# An antibody Fv against a Bacteroidota restriction endonuclease

Our target was a restriction endonuclease from Bacteroidota, or possibly just one domain of it.

Target sequence: MKNPKWHRTEIILALELYFDSNRGSIDAKNPKIIELSEVLNALPLFMDRPDTEKFRNPNGVSLKLSNFLAIDPTHNGRGMSSYSKLDKEIFEEFVDDKRRLKEMANHIKQSIKTL

Starting Fv: VH: EVQLQESGPSLVKPSQTLSLTCSVTGDSVANRGWSWIRKFPGNKLEYMGYIARNGATYYHPSLKSRISITRDTSKNQYYLQLNSVTTEDTATYYCASITLDVWGAGTTVTVSS VL: DIVLTQSPATLSVTPGDSVSLSCRASQSVLNFLHWYQQKSHESPRLLIKYATTSVSGIPSRFSGSGSGTDFTLSINSVETEDFGMYFCQQDISYPFTFGGGTKLEIK

Predicted starting complex, target first:
Amino acid sequence: MKNPKWHRTEIILALELYFDSNRGSIDAKNPKIIELSEVLNALPLFMDRPDTEKFRNPNGVSLKLSNFLAIDPTHNGRGMSSYSKLDKEIFEEFVDDKRRLKEMANHIKQSIKTL
Amino acid sequence: EVQLQESGPSLVKPSQTLSLTCSVTGDSVANRGWSWIRKFPGNKLEYMGYIARNGATYYHPSLKSRISITRDTSKNQYYLQLNSVTTEDTATYYCASITLDVWGAGTTVTVSS
Amino acid sequence: DIVLTQSPATLSVTPGDSVSLSCRASQSVLNFLHWYQQKSHESPRLLIKYATTSVSGIPSRFSGSGSGTDFTLSINSVETEDFGMYFCQQDISYPFTFGGGTKLEIK
């Protein structure tokens, strides 16, 4: 059973980390990637998670950030990662609007605290 | 203070192309993203699409085959083009910032033979 | 598509009454729910963003509550200038959608 495709809010959160100047390396042991994995698991978006151990785990988050590397023209087209149409759409929405990206990401995180 | 004003025809015949202009004052059209929204008779609002700051566009799936949103930074304007209109495209059309916090006054377009 | 259902469709009140307008989403929108007012012959005006956040320049009698799927716009002591249409809007998922509106009218 495959876990659900990434939701727009999940992609926004991952993209905010991708552009964070203090992000660090894109790998599953990066503390910021681990922290994002925890935030994504706390979102009240997917009540059914066929594979809870792999649902947005640090490896899955690292793969999502690698998708943005493939989309991002400033990284010289690193590899041909498999990314979704929605990944590209959201990247294009925010790449030149990072202040709004951060604002929306903060509101998504705030929604977890009010639950 | 950013201000938006729609302009264009008030009457368009079926099968023609509806073309509207949004004039932007108080900011450059290149400095943010911009949207088109329409309100049908009966007060139903539809988000039609946007042009992002980087020029990328998003369109409502039901309109994707016939809609185009473009901009012209030298005129400080952005545009809606809706091809092959029918009477069901009769609406008041609004331009707005991408965050929908600034709206134009609206322009009513009737599609009628 | 996320459907936003507003109720009631029409609300008839006397100035001074306090009222609540409902918006229900077909699936969770978190707090990505915004409220607009549209008076006759005017453009929409943003009242509340992110379910509960007040917008600068909007009278304090307007407030928002709720999260997830159930949202309320409250108007404490309606004034004559408040009559008109009220819409909720979500921007959590494409396509972005509006509710059908509630007409606030004088009794």

The site was largely helical. One side held a cluster of acids, Glu89, Glu92 and Glu93, near Arg8. The other ran along a helix bearing Glu103, Met104, His107 and Ile108, with the loop residues Pro44 and Leu45 nearby.

Antibody residues carry H: or L: for the heavy or light chain and are numbered sequentially along each; residues without a prefix belong to the target. All structures and outcomes here came from computer prediction, and none was measured. Each mutant was built on, and compared with, the best design so far, which we will call the incumbent.

## CDR-H2 and CDR-L2

We began with H:Asn54 to Arg, which was predicted to weaken binding. The asparagine in CDR-H2 had hydrogen-bonded to the backbone of Glu92 and rested against Val95 and Asp96. The mutant could not be placed reliably on the target. Nearby acids might seem to invite arginine, but a short polar side chain perhaps fitted this spot more easily.

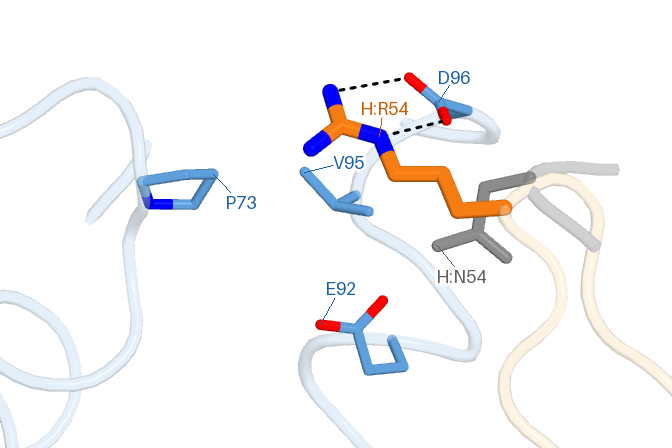
H:Asn54 to Arg near Glu92, Val95 and Asp96, with the old side chain in gray, the new one in orange and target residues in blue. These views use one predicted model apiece and draw its polar contacts as dashes; the description keeps to bonds found in a majority of the models.

L:Tyr50 to Ser was expected to reduce affinity sharply. The tyrosine in CDR-L2 had lain against His107, and with serine the binding mode became uncertain. A serine probably offers too little surface to stand in for an aromatic ring. The starting design remained the incumbent.

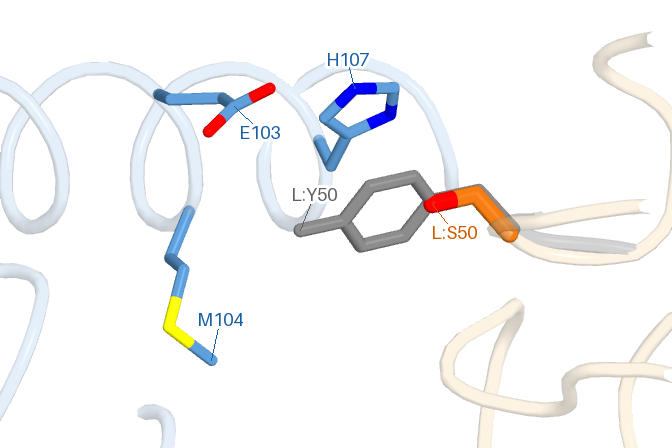
L:Tyr50 to Ser, overlaid on the earlier design's pose, with Glu103, Met104 and His107.

## The light chain along the His107 helix

Next came L:Ser28 to Tyr together with L:Phe32 to Leu, both in CDR-L1, and this mutant was predicted to bind far better. Position 28 only grazed Pro44, before and after. The phenylalanine had spanned Met104, His107 and Ile108, whereas leucine settled on Ile108 alone.

Elsewhere, H:Asn54 left Asp96, but L:Lys49 gained a salt bridge to Glu103, L:Asn31 reached Ser111 and H:Thr99 met Arg100. A smaller residue at 32 may have let the Fv seat more closely, although the pairing leaves the credit undivided. Both mutations were carried forward in a new incumbent.

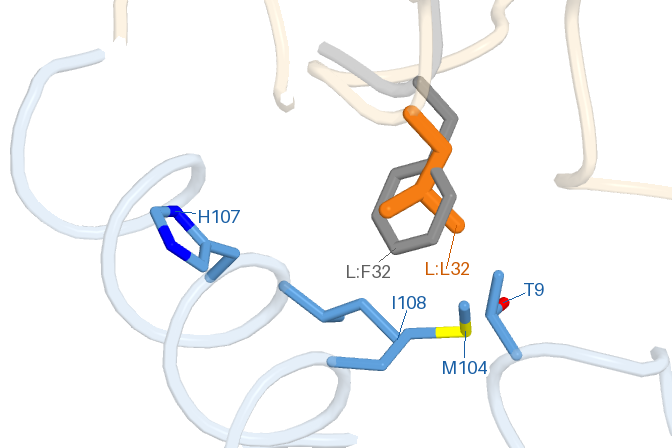
L:Phe32 to Leu among Thr9, Met104, His107 and Ile108.

Combining L:Tyr28 to Phe with L:Tyr50 to Ile was computed to be strongly unfavorable. The phenylalanine leaned more firmly on Pro44. However, L:Tyr50 had by now covered Glu103, Met104 and His107, and isoleucine kept only His107. Losing that broad ring is a plausible cause, consistent with the serine result, though it was not isolated here.

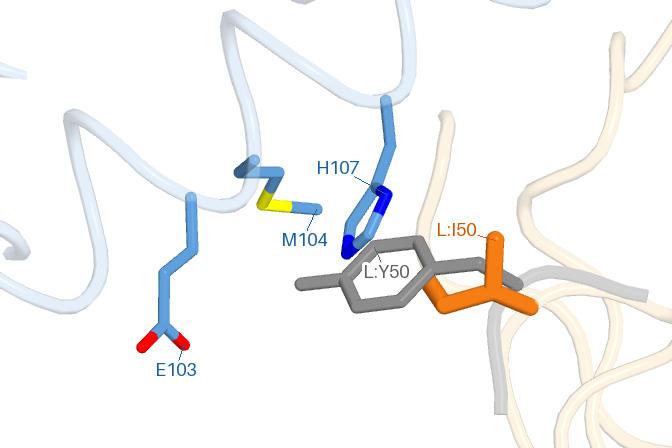
L:Tyr50 to Ile beside Glu103, Met104 and His107.

With L:Leu32 to Trp, the Fv was predicted to bind much worse. The indole kept Ile108 and added Ile12 and Met104. Yet L:Asn31 lost its hydrogen bond to the His107 backbone, and L:Tyr50 came off Glu103. The extra bulk seems to have gained local contact by displacing its neighbors.

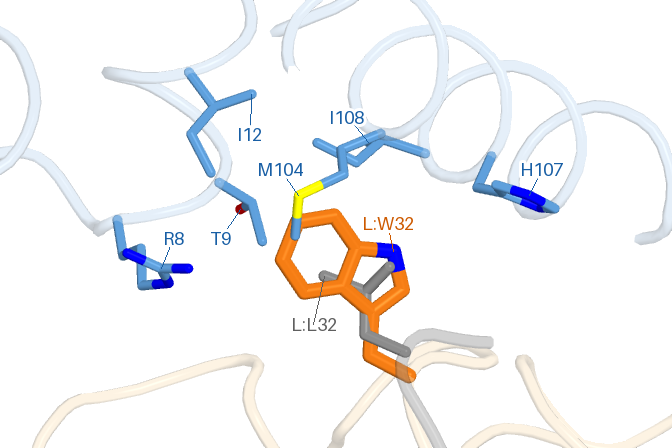
L:Leu32 to Trp with Arg8, Thr9, Ile12, Met104, His107 and Ile108.

## Around Glu92, Ile108 and Arg8

Back in CDR-H2, H:Ala56 to Ile was expected to reduce affinity. Both side chains sat against Glu92, so the contacts do not explain the loss. Possibly a larger hydrocarbon was a poor neighbor for a carboxylate that prefers to stay hydrated.

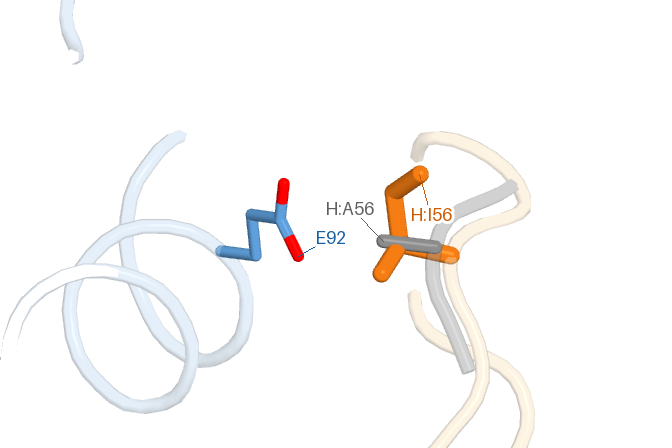
H:Ala56 to Ile next to Glu92.

L:Leu32 to Thr was predicted to weaken binding considerably. Threonine touched Met104 but gave up the leucine's contact with Ile108. Taken with tryptophan, this suggests a narrow preference: enough nonpolar reach to meet Ile108, without so much bulk that the surroundings must shift. Leucine stayed.

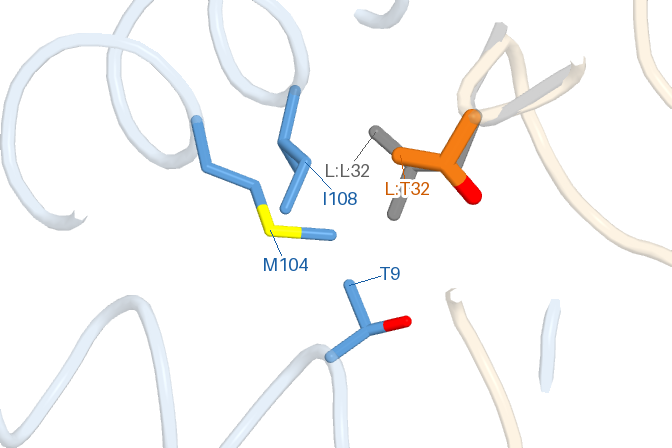
L:Leu32 to Thr with Thr9, Met104 and Ile108.

In CDR-L3, L:Phe96 to Ile was computed to be unfavorable. The ring had rested on Arg8, while isoleucine made no lasting contact with the target. Nearby L:Tyr94 traded its hydrogen bond to Arg8 for simple packing and lost Leu86. An aromatic face can interact well with arginine's flat, charged end, which may be what isoleucine lacked.

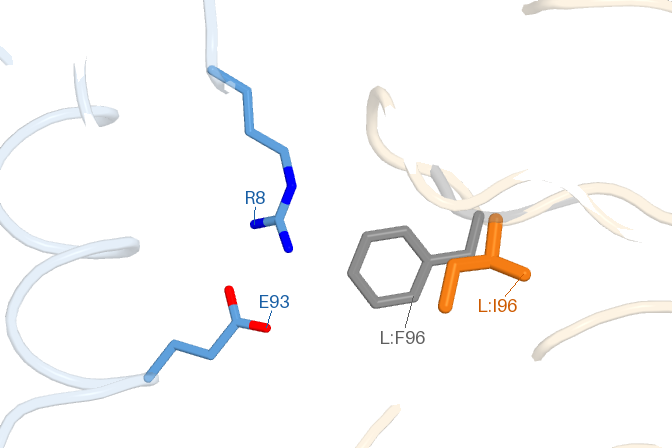
L:Phe96 to Ile near Arg8 and Glu93.

## CDR-L1 and the light-chain framework

The pair L:Leu30 to Arg and L:Leu32 to Tyr was expected to reduce affinity greatly. These leucines had met Pro44 and Ile108, respectively, and no dependable placement emerged for the mutant. A charge facing proline or a bulky ring facing isoleucine could each have been responsible.

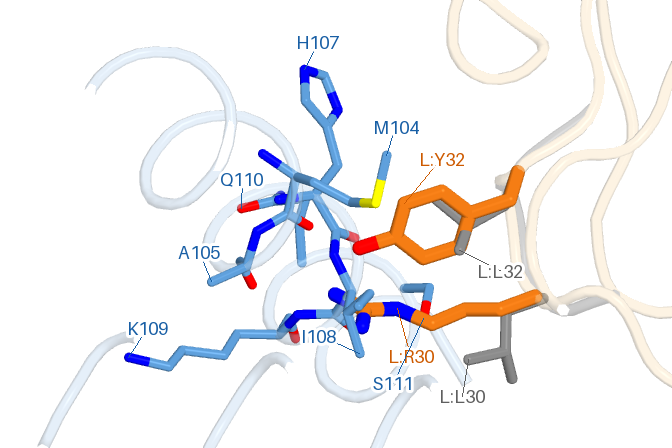
L:Leu30 to Arg and L:Leu32 to Tyr, overlaid on the earlier design's pose, with target residues including Met104, His107, Ile108 and Ser111.

For the framework mutation L:Lys49 to Tyr, predicted binding was essentially unchanged. The salt bridge to Glu103 gave way to a glancing contact, and L:Tyr50 also lost Glu103, while L:Tyr28 moved onto Pro44. The bridge was apparently dispensable, as solvent-exposed ion pairs often are. The incumbent kept its lysine.

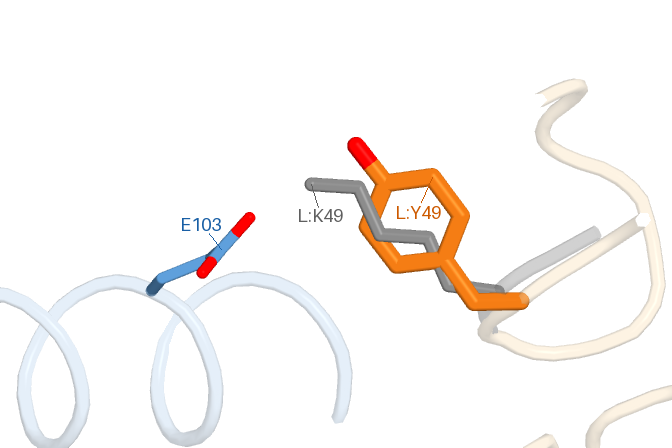
L:Lys49 to Tyr beside Glu103.

## Facing the acidic cluster

L:Tyr94 to Arg was predicted to strengthen binding. This CDR-L3 tyrosine had hydrogen-bonded to Arg8 and Glu93 and leaned on Leu86. Arginine instead formed salt bridges with Glu89 and Glu93, and L:Tyr28 settled against Pro44. The new positive charge lay close to Arg8, but attraction to the neighboring carboxylates presumably outweighed that repulsion. This mutant became the incumbent.

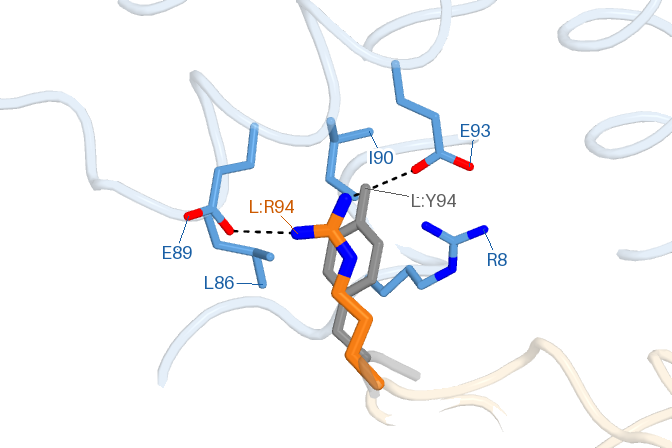
L:Tyr94 to Arg among Arg8, Leu86, Glu89, Ile90 and Glu93.

Across the same cluster, H:Ala52 to Ser was computed to be about neutral and was not kept. Alanine and serine alike only brushed Glu92 and Glu93, and the added hydroxyl found no hydrogen-bonding partner on the target.

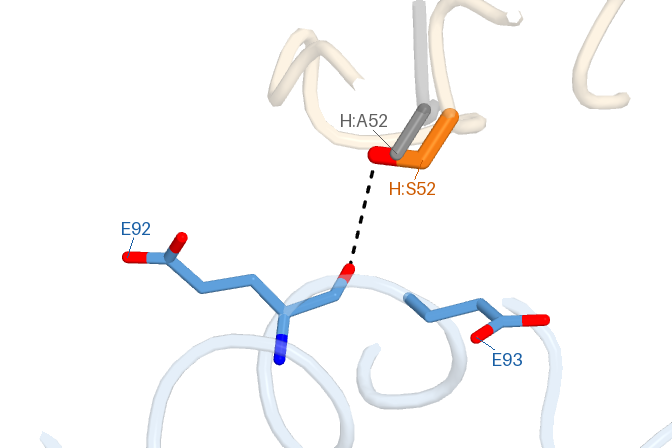
H:Ala52 to Ser near Glu92 and Glu93.

## Around His7, His107 and Pro44

L:Tyr28 to Phe with L:Ser93 to Ile left the expected affinity about where it was. Phenylalanine loosened the contact with Pro44. Isoleucine replaced the serine's hydrogen bond to His7 with packing, and the backbone of L:Ile92 gained a hydrogen bond to Arg8. Either these positions were tolerant or the changes offset each other; neither mutation was retained.

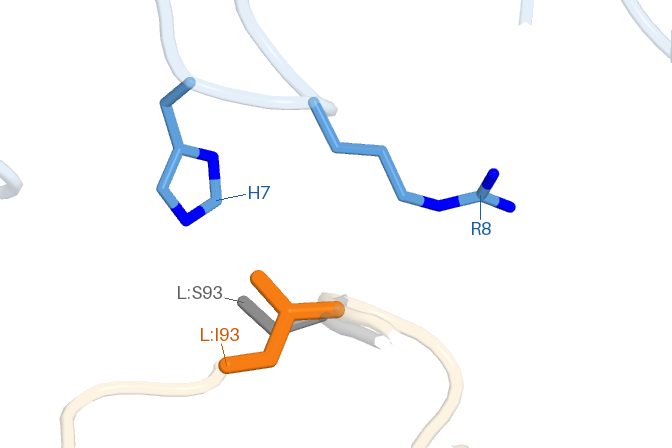
L:Ser93 to Ile with His7 and Arg8.

L:Thr53 to Ile likewise made no appreciable difference to predicted binding. The CDR-L2 threonine had lain against His107, and isoleucine only skimmed it, suggesting that this contact contributed little. The incumbent stood.

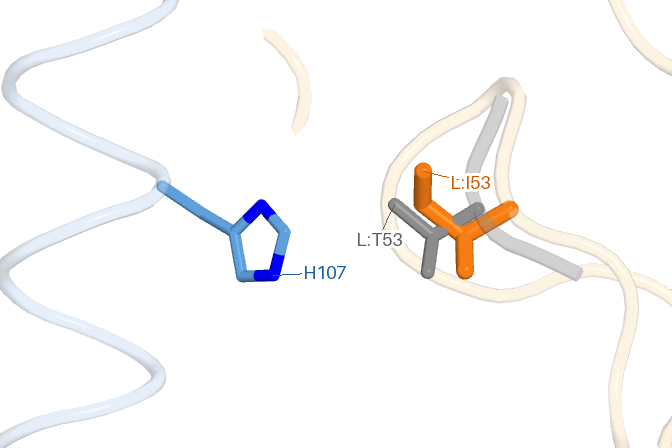
L:Thr53 to Ile beside His107.

A mutant carrying L:Leu32 to Phe and L:Thr53 to Glu was predicted to bind far worse. Phenylalanine again spread over Met104, His107 and Ile108, and the glutamate hydrogen-bonded to His107. Meanwhile, L:Tyr50 lost Glu103 and Met104, and the L:Lys49 salt bridge broke. This echoed the displacement seen with tryptophan at 32, although a new negative charge near the Glu103 helix might also have contributed.

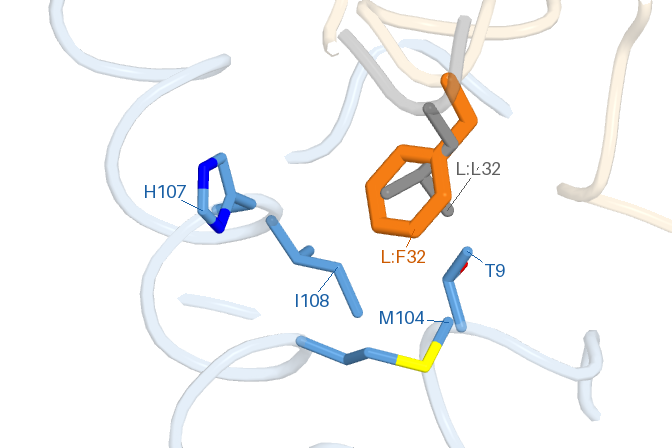
L:Leu32 to Phe among Thr9, Met104, His107 and Ile108.

L:Leu30 to Trp was computed to be highly unfavorable. The leucine had nestled against Thr9 and Pro44, and with tryptophan the position of the Fv could not be resolved with confidence. The space may suit only a modest side chain, which would also fit the earlier mutant containing arginine here.

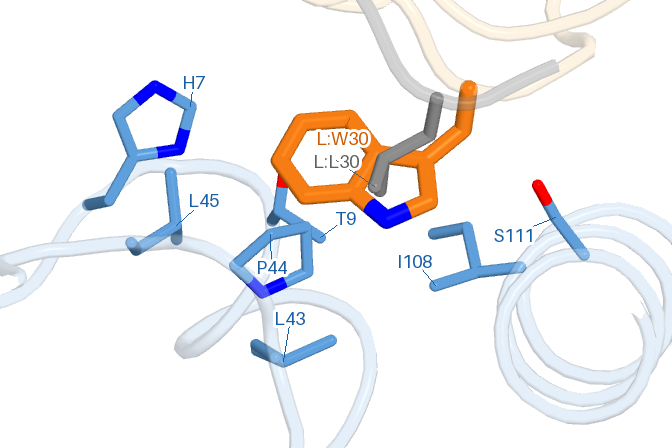
L:Leu30 to Trp with His7, Thr9, Leu43, Pro44, Leu45, Ile108 and Ser111.

L:Ile92 to Ala was expected to enhance affinity. The CDR-L3 isoleucine had pressed on His7 and Thr9, whereas alanine made only light contact with His7, Arg8 and Thr9. At the same time, L:Leu30 gained contact with Leu45. Trimming the side chain may have relieved crowding against this polar stretch. The mutant took over as the incumbent.

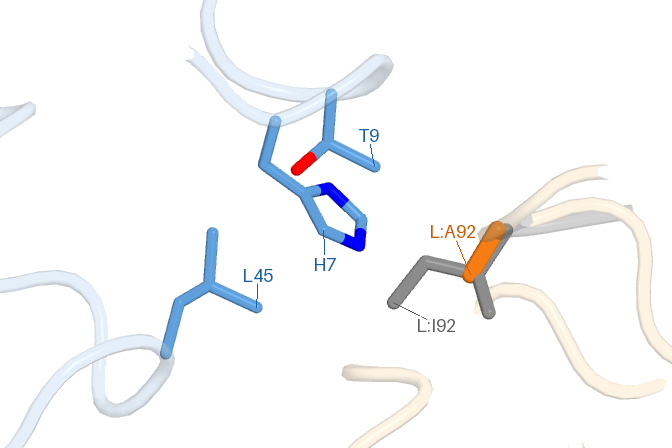
L:Ile92 to Ala near His7, Thr9 and Leu45.

## The whole interface

The best design overall carried L:Ser28 to Tyr, L:Phe32 to Leu, L:Ile92 to Ala and L:Tyr94 to Arg, with the heavy chain unchanged. It was predicted to bind far better than the starting Fv, and its interface was modelled with confidence.

Final Fv: VH: EVQLQESGPSLVKPSQTLSLTCSVTGDSVANRGWSWIRKFPGNKLEYMGYIARNGATYYHPSLKSRISITRDTSKNQYYLQLNSVTTEDTATYYCASITLDVWGAGTTVTVSS VL: DIVLTQSPATLSVTPGDSVSLSCRASQYVLNLLHWYQQKSHESPRLLIKYATTSVSGIPSRFSGSGSGTDFTLSINSVETEDFGMYFCQQDASRPFTFGGGTKLEIK

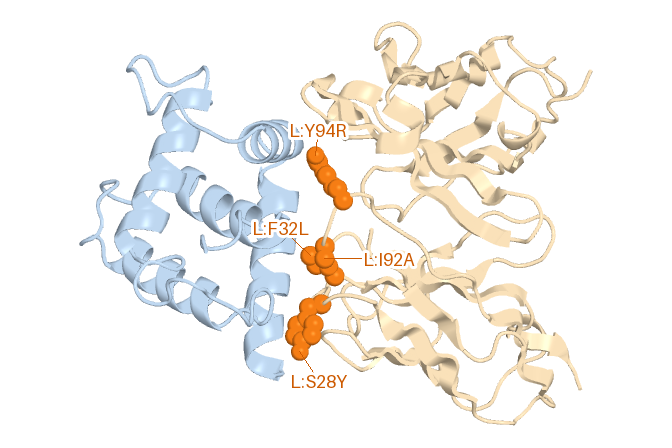
The final complex, with the target in pale blue, the binder in pale orange and side chains that differ from the start as orange spheres.

So what did this target want from a binder? Along the His107 helix, the predictions favored a broad aromatic at L:50 and a medium-sized aliphatic at L:32, meeting Ile108 while leaving L:Asn31 bonded to the His107 backbone. They favored another leucine at L:30, against Thr9, Pro44 and Leu45.

Around Arg8, the computed preference was for an aromatic ring at L:96, a small residue at L:92, and arginine at L:94 to reach Glu89 and Glu93. The heavy chain completed the modelled interface, with H:Tyr50 on Glu93, H:Arg53 on Asp96, and H:Ile98 and H:Thr99 on Arg100, though those positions were never varied. L:49, L:53 and H:52 tolerated the single substitutions tried.

The predictions argued against bulky rings at L:30 and L:32, against shrinking L:32 to threonine, and against removing the rings at L:50 and L:96. They also disfavored enlarging H:Asn54 or H:Ala56. Even beside the target's acids, added positive charge was favored only where it was modelled to form salt bridges.